The target is an ATP-cone domain-containing protein from a Candidatus Woesearchaeota archaeon.

Target sequence: MVKVIKRKGKIVAFSAAKIKRGVANSAKDAKLPVSVRKRLVRKIALPIIRSMRKRKLVRTSAIRKSILSKLNRQSKAAAQAWRKYERR

Starting minibinder: SNLSKEQKLDKLFEVFMDNDFEWIELTEGKSKEEKEKLKPEIIKTLLERIKKVDEKLAKKFEEMKNSGELDKIDPSDFWDVQDKLEDELLQQ

A model of the two together, with the target as the first chain:
């Protein structure tokens, strides 16, 4: 079962739901059509979730960097929306 | 079915993603009360799709339904239910 290291060292359970929500919400905030949002969740969130499940321990920063990198390649608007929420 | 755990995880991803986006489209512009009337049908559809992936997980989902646990969870949060089912699968 995968564990996540938060910035201050706290260890929590991995949540695929948080990754999917992050991508879906960024696409929604970028005003993308529902069909495009679904495609982005499939193209971005699924590979990251599969990759993270192969690990025992992963840093939150590595997950966030992977999401942002893939969002930038697929939709700069969604990537910009993601950066706004990370700062809040 | 002779699906691997990895194949079941992929299928659950698709099942819950389809369910979530169907809920978004079905409920656009509707009141909270109208959404609550639609919730039983979306749960029924989701259960039928989970059965096609793994009967043991479908039984767990149905137990959550019958116990009233799903009544407390908005369908937009059913990705949290997916996490619970996947944890169950991975612990086998």
């Amino acid at each position: 079962m995968v564990k996540v290291i938060k910035r201050k060292g706290k260890i929590v359970a991995f949540s695929a739901a948080k990754i999917k929500r992050g991508v879906a919400n960024s696409a929604k905030d970028a005003k993308l059509p529902v069909s495009v949002r679904k495609r982005l969740v499939r193209k971005i969130a699924l590979p990251i979730i599969r990759s993270m499940r192969k690990r025992k321990l992963v840093r939150t920063s590595a997950i966030r960097k992977s999401i942002l990198s893939k969002l930038n390649r697929q939709s700069k608007a969604a990537a910009q929306a993601w950066r706004k929420y990370e700062r809040r | 079915s002779n699906l691997s755990k990895e194949q079941k995880l992929d299928k659950l991803f698709e099942v819950f993603m389809d369910n979530d986006f169907e809920w978004i489209e079905l409920t656009e512009g509707k009141s909270k009360e109208e959404k609550e009337k639609l919730k039983p049908e979306i749960i029924k559809t989701l259960l039928e799709r989970i059965k096609k992936v793994d009967e043991k997980l479908a039984k767990k989902f149905e137990e959550m339904k019958n116990s009233g646990e799903l009544d407390k969870i908005d369908p937009s949060d059913f990705w949290d239910v997916q996490d619970k089912l996947e944890d169950e699968l991975l612990q086998q």

All structures and binding outcomes here are computer predictions, not laboratory measurements.

Problem: What does E14Q, in the binder's first helix, do to the starting design?

Solution: It is expected to reduce affinity sharply. Binder Glu14 forms a salt bridge with target Arg42, whereas the similarly sized but neutral glutamine finds no steady partner. Binder Met17 also loses contact with Arg42, so a weaker hold on this arginine probably explains the drop. The starting design remains the incumbent, the best so far.

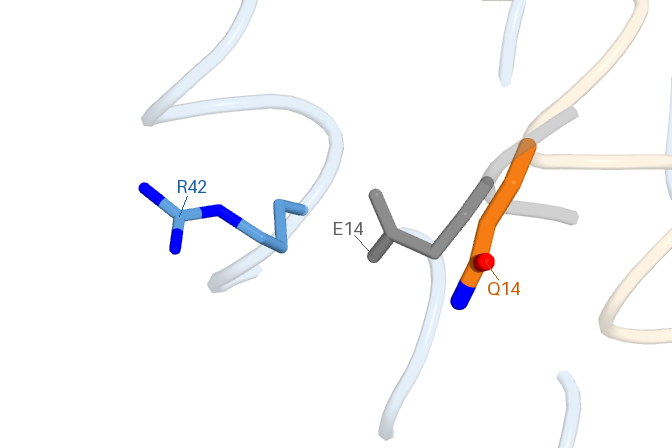
E14Q beside target Arg42, with the old side chain gray, the new one orange and the target blue. These views use one predicted model apiece and draw its polar contacts as dashes; the text goes by what most predictions agree on, which may be fewer bonds.

Problem: How does E25D, farther along helix 1, fare?

Solution: A large reduction in affinity is expected. Binder Glu25 rests against target Val34, which aspartate hardly reaches. Since the charge is unchanged, glutamate's extra methylene seems to matter.

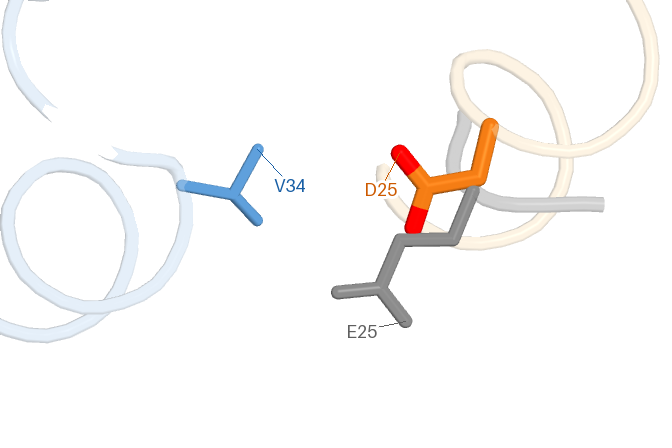
E25D with target Val34.

Problem: What follows from W79F in binder helix 4?

Solution: This mutation is expected to reduce affinity. Phenylalanine meets the same target residues as tryptophan (Ala17, Lys20, Arg21 and Ala24), but its smaller ring may cover them less fully. Binder Phe13 also parts from target Val41.

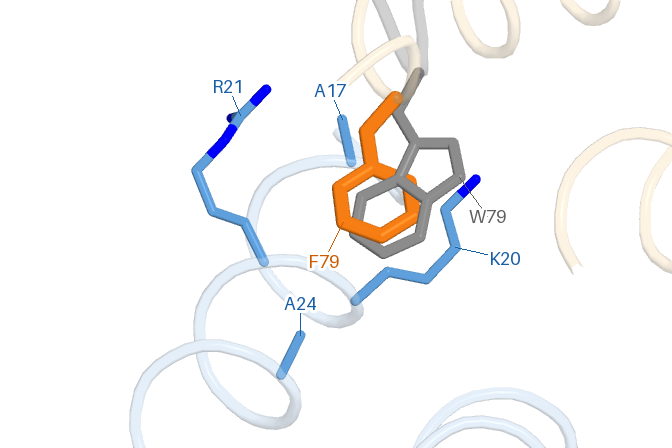
W79F with target Ala17, Lys20, Arg21 and Ala24.

Problem: What happens with D83L, also in helix 4?

Solution: Predicted affinity falls steeply. Binder Asp83 hydrogen-bonds to target Ser15 and the backbone of Ala17, which leucine's side chain cannot do. The binder shifts, setting leucine against target Phe14, Ala16 and Arg53, while binder Leu9, Phe13 and Glu25 lose contacts. The hydrogen bonds appear to keep the binder aligned.

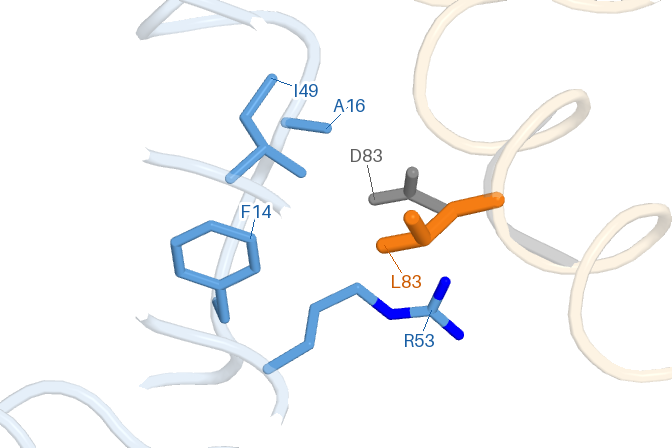
D83L with target Phe14, Ala16, Ile49 and Arg53, the old binder overlaid on the new pose.

Problem: How does E14D compare with the incumbent?

Solution: It is expected to enhance affinity, and this design becomes the incumbent. Aspartate keeps the salt bridge to target Arg42, perhaps at less cost in flexibility. Elsewhere, target Arg21 trades binder Asp77 and Asp80 for Asp20 and the backbone of Ser76, which may also contribute.

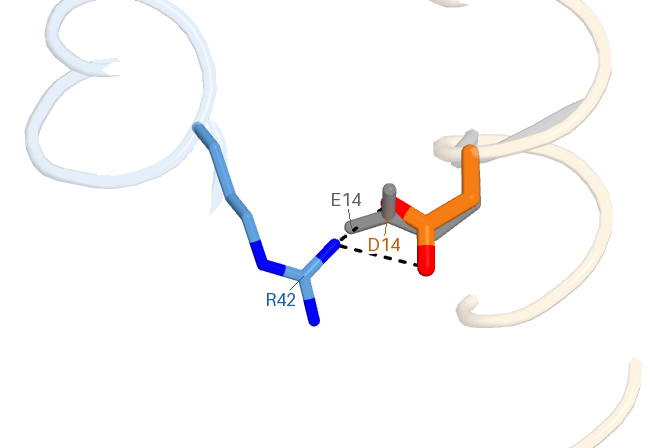
E14D with target Arg42.

Problem: With Asp14 carried forward, what does M17K do in helix 1?

Solution: Affinity is expected to drop greatly. Binder Met17 lies against target Lys38, Val41 and Arg42. The lysine design cannot be placed reliably, so its contacts are unknown, but repulsion from those basic neighbors is plausible.

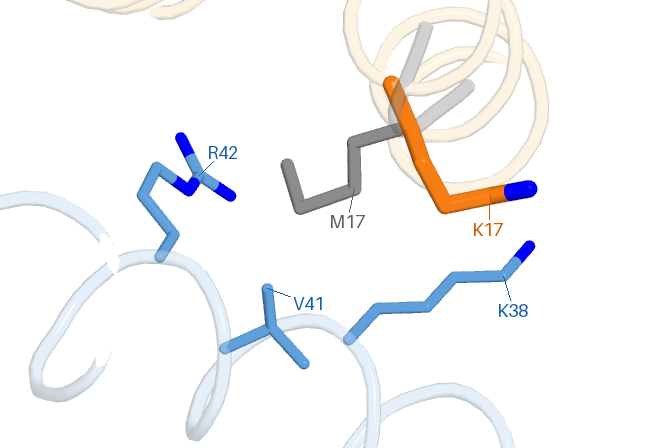
M17K with target Lys38, Val41 and Arg42.

Problem: What is the effect of F13M, a helical turn earlier?

Solution: The mutation is expected to reduce affinity severely. Binder Phe13 nestles among target Lys20, Val41, Arg42 and Leu46, and with methionine no trustworthy binding arrangement emerges. A slim, flexible chain probably cannot replace the broad, rigid ring.

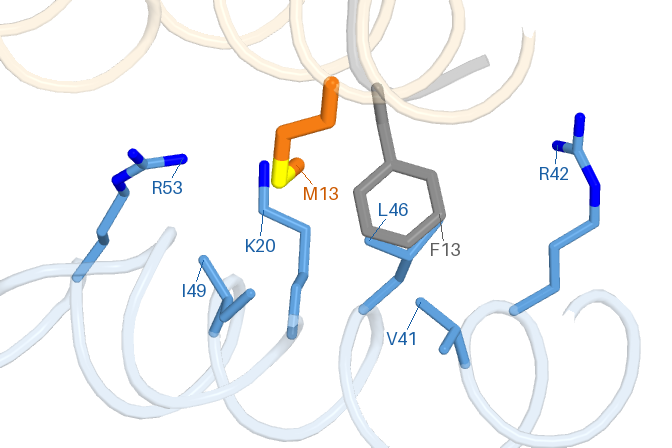
F13M with target Lys20, Val41, Arg42, Leu46, Ile49 and Arg53.

Problem: How does a design with W79L perform?

Solution: Its predicted affinity is much lower. Leucine keeps none of tryptophan's steady contacts along the target helix from Ala17 to Ala24. The binder moves, and its Leu9 and Met17 lose packing too. Together with W79F, this suggests that the patch needs a large aromatic surface.

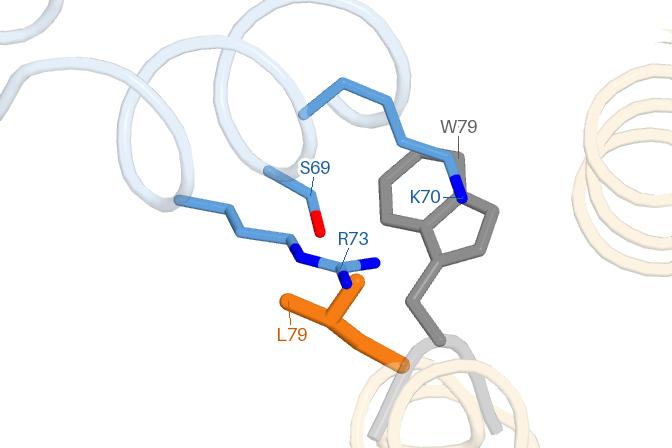
W79L with target Ser69, Lys70 and Arg73, the old binder overlaid on the new pose.

Problem: What does D10Q, early in helix 1, bring?

Solution: It is expected to reduce affinity markedly. The salt bridge from binder Asp10 to target Arg50 becomes a hydrogen bond, and binder Leu9 leaves target Arg53. A neutral amide seems a poor substitute for the charge here.

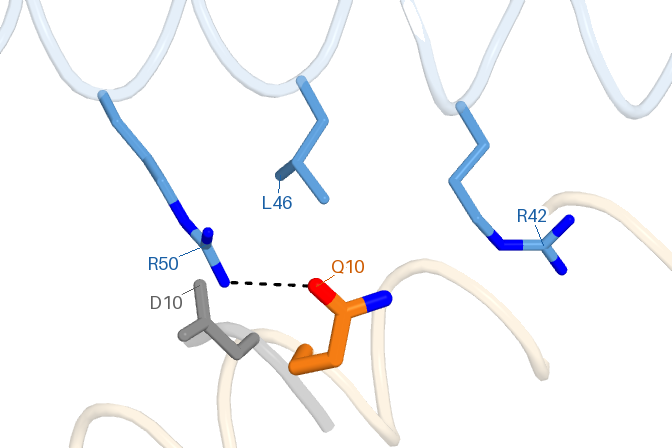
D10Q with target Arg42, Leu46 and Arg50.

Problem: What comes of D87L in helix 4?

Solution: A reduction in affinity is expected. Binder Asp87 only grazes target Met1, and leucine makes no lasting contact. Target Arg21 switches from binder Asp20 and Ser76 to Asp80, and binder Phe13 gains target Ala45. These changes do not clearly explain the loss.

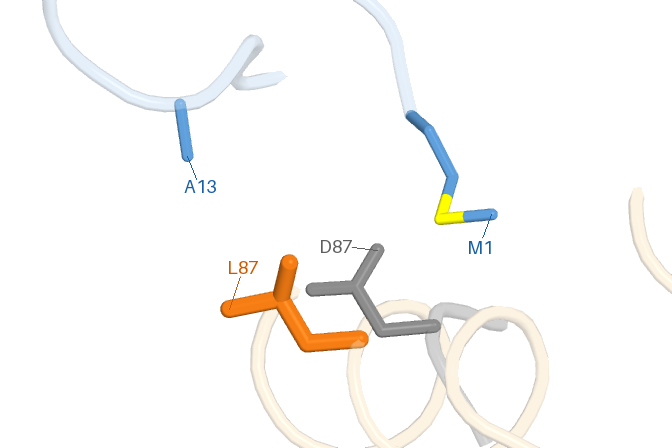
D87L with target Met1 and Ala13.

Problem: How does the incumbent respond to D14K?

Solution: The charge reversal is expected to reduce affinity strongly. The salt bridge to target Arg42 disappears, lysine merely brushes target Leu46, and binder Phe13 loses Arg42 as well. Like glutamine, lysine fails to engage the arginine, and it may also repel it.

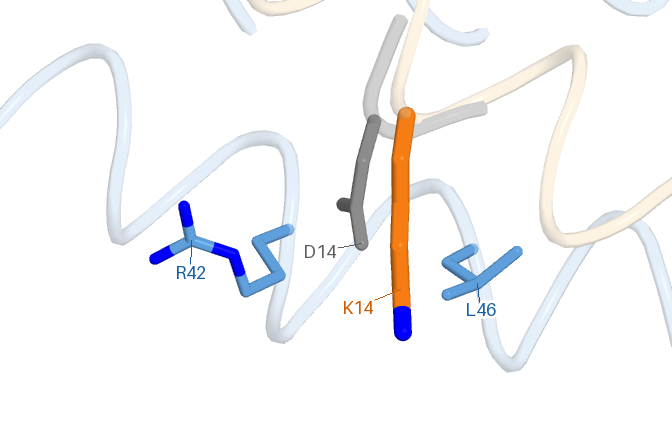
D14K with target Arg42 and Leu46.

Problem: What does Q91F do at the end of helix 4?

Solution: Predicted affinity is essentially unchanged, and the incumbent stays. Phenylalanine settles against target Met1, which binder Gln91 only skims, but this peripheral contact apparently adds little.

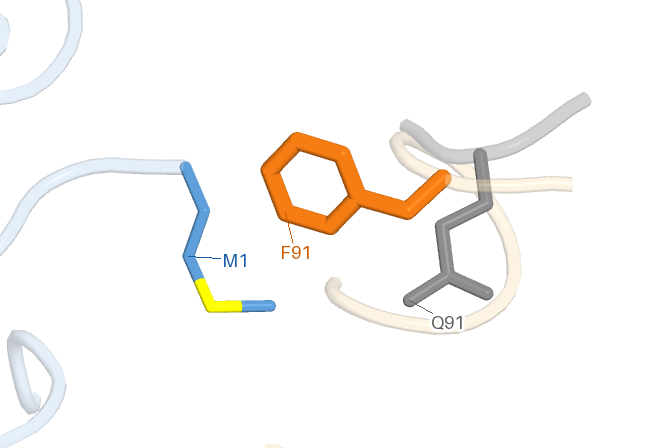
Q91F with target Met1.

Problem: What about Q91M?

Solution: No appreciable change in affinity is expected. Methionine has no steady partner, so glutamine's faint contact with target Met1 looks dispensable.

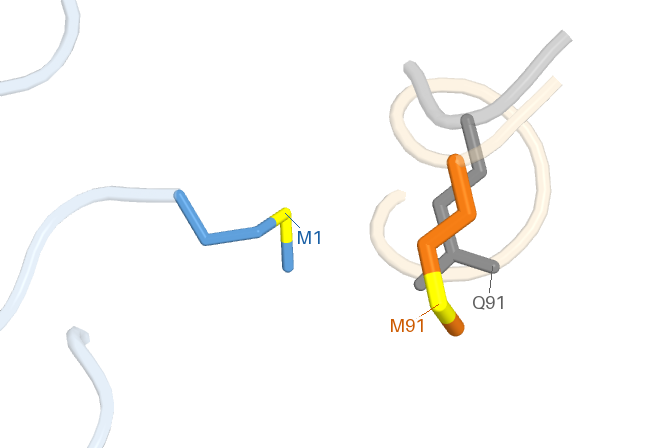
Q91M with target Met1.

Problem: Where does D14Y leave the design?

Solution: Affinity is expected to stay about level, and Asp14 is retained. Tyrosine gives up the salt bridge but lies against target Arg42 and Leu46. Binder Phe13 gains target Ala45, binder Phe21 gains target Val41, and target Arg21 moves to binder Asp80. Added packing may offset the lost charge pair, so an acid is not the only option here.

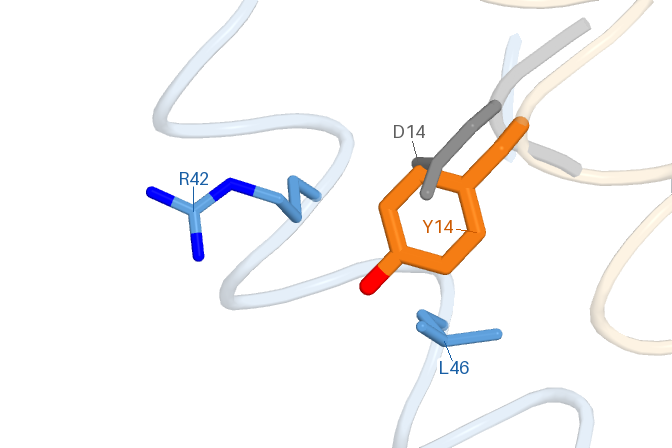
D14Y with target Arg42 and Leu46.

Problem: What results from L9I in helix 1?

Solution: It is expected to reduce affinity substantially. Binder Leu9 leans on target Arg53, which isoleucine scarcely reaches, perhaps because it branches closer to the backbone. Binder Met17 also loses target Arg42, and binder Asp83 exchanges its hydrogen bond to target Ser15 for a salt bridge to Lys20.

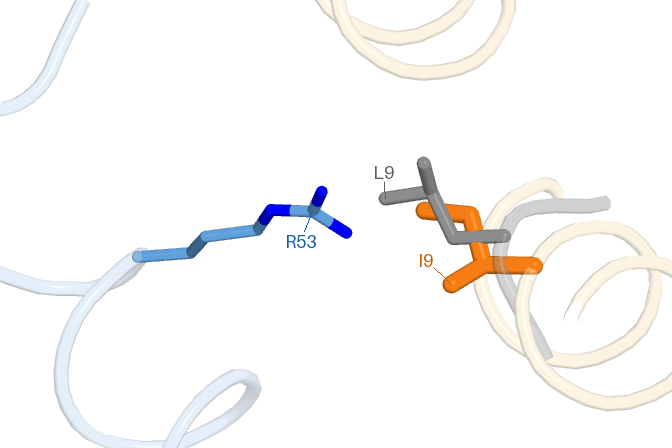
L9I with target Arg53.

Problem: How does D83Y fare?

Solution: A steep loss of affinity is predicted. The hydrogen bonds to target Ser15 and Ala17 vanish, and the binder repositions with tyrosine against target Phe14, Ala16, Ile49 and Arg53. New polar contacts form, but binder Leu9 loses target Arg53 and binder Trp79 loses target Arg21. As with leucine, added bulk seems unable to replace aspartate's anchoring.

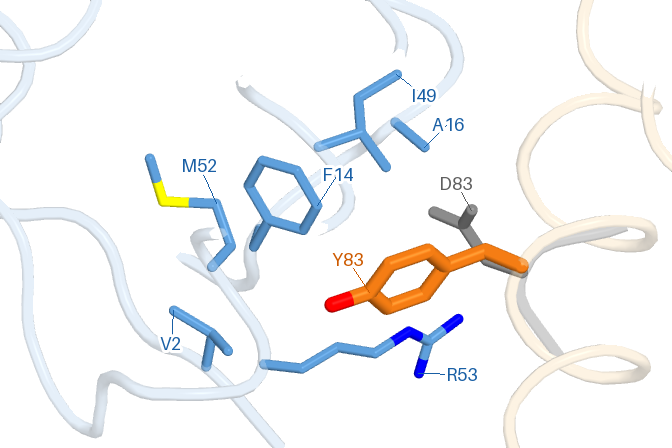
D83Y with target Phe14, Ala16, Ile49 and Arg53, the old binder overlaid on the new pose.

Problem: What is the outcome of Q91I?

Solution: Expected affinity is about the same, leaving the incumbent in place. Isoleucine holds no steady contact, although binder Leu90 picks up target Met1 and target Arg21 returns to binder Asp77 and Asp80. Position 91 appears tolerant.

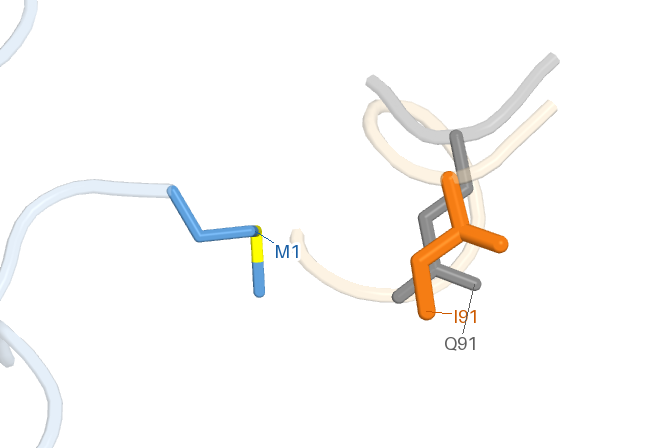
Q91I with target Met1.

Problem: What happens with M17N?

Solution: The mutation is expected to enhance affinity, and it joins E14D in a new incumbent. Asparagine gives up methionine's packing against target Lys38 and Arg42, keeps Val41 and hydrogen-bonds to the Lys38 backbone. Binder Phe13 gains target Ala45, binder Phe21 gains target Val41, and target Arg21 pairs with binder Asp80. Those same shifts accompany D14Y without a net benefit, which points to the new hydrogen bond as a likely contributor.

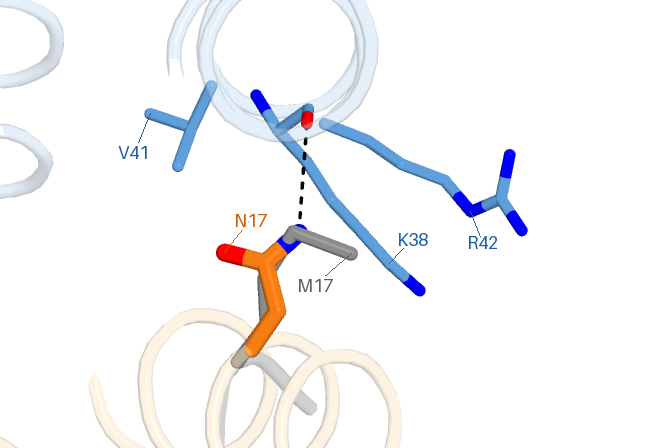
M17N with target Lys38, Val41 and Arg42.

Problem: What does N17F do to this incumbent?

Solution: It is expected to reduce affinity heavily. Phenylalanine lies against target Arg37 and Lys38 but forfeits the backbone hydrogen bond. Binder Phe13 loses target Ala45 and Ile49, and binder Phe21 loses target Val41, suggesting that the bulky ring disturbs its neighbors' fit.

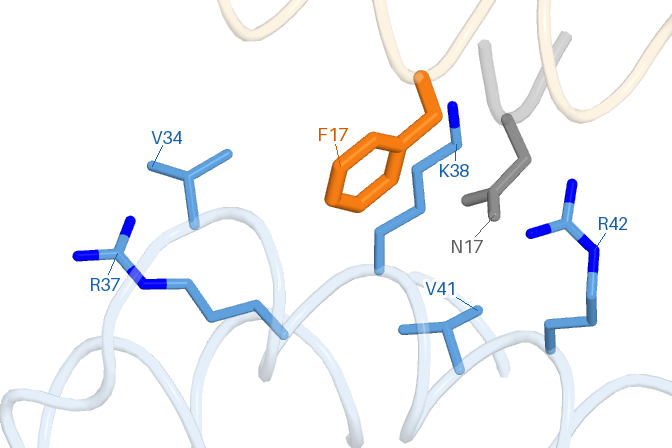
N17F with target Val34, Arg37, Lys38, Val41 and Arg42.

The best design overall is E14D+M17N, which is expected to enhance affinity greatly over the start.

Final sequence: SNLSKEQKLDKLFDVFNDNDFEWIELTEGKSKEEKEKLKPEIIKTLLERIKKVDEKLAKKFEEMKNSGELDKIDPSDFWDVQDKLEDELLQQ

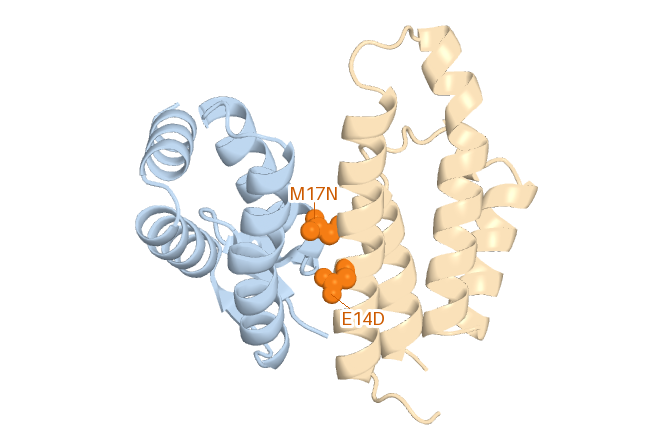
The final complex, target pale blue and binder pale orange, with the E14D+M17N side chains as orange spheres.

The predictions favor a binder that meets this target's basic helices with aromatic packing flanked by acids. On binder helix 1, Phe13 covers the patch around target Val41, Ala45, Leu46 and Ile49, while Leu9 and Glu25 need their reach to target Arg53 and Val34. Binder Asp10 supplies a charge for target Arg50. Position 14 should engage target Arg42, through a short acid or, about equally, tyrosine, and position 17 does best as a compact asparagine bonding to the target backbone.

On binder helix 4, the predictions favor the full tryptophan ring at 79 and aspartate at 83 for hydrogen bonds to target Ser15 and Ala17. Binder Asp18, Phe21, Ile24, Asp80, Gln82 and Glu86 also line the modelled interface but are untested by mutation. The predictions argue against lysine at 14 or 17, glutamine at 10 or 14, phenylalanine at 17, smaller side chains at 13, 25 or 79, isoleucine at 9, and bulky replacements for Asp83 or Asp87. Hydrophobic residues at 91 bring no expected gain.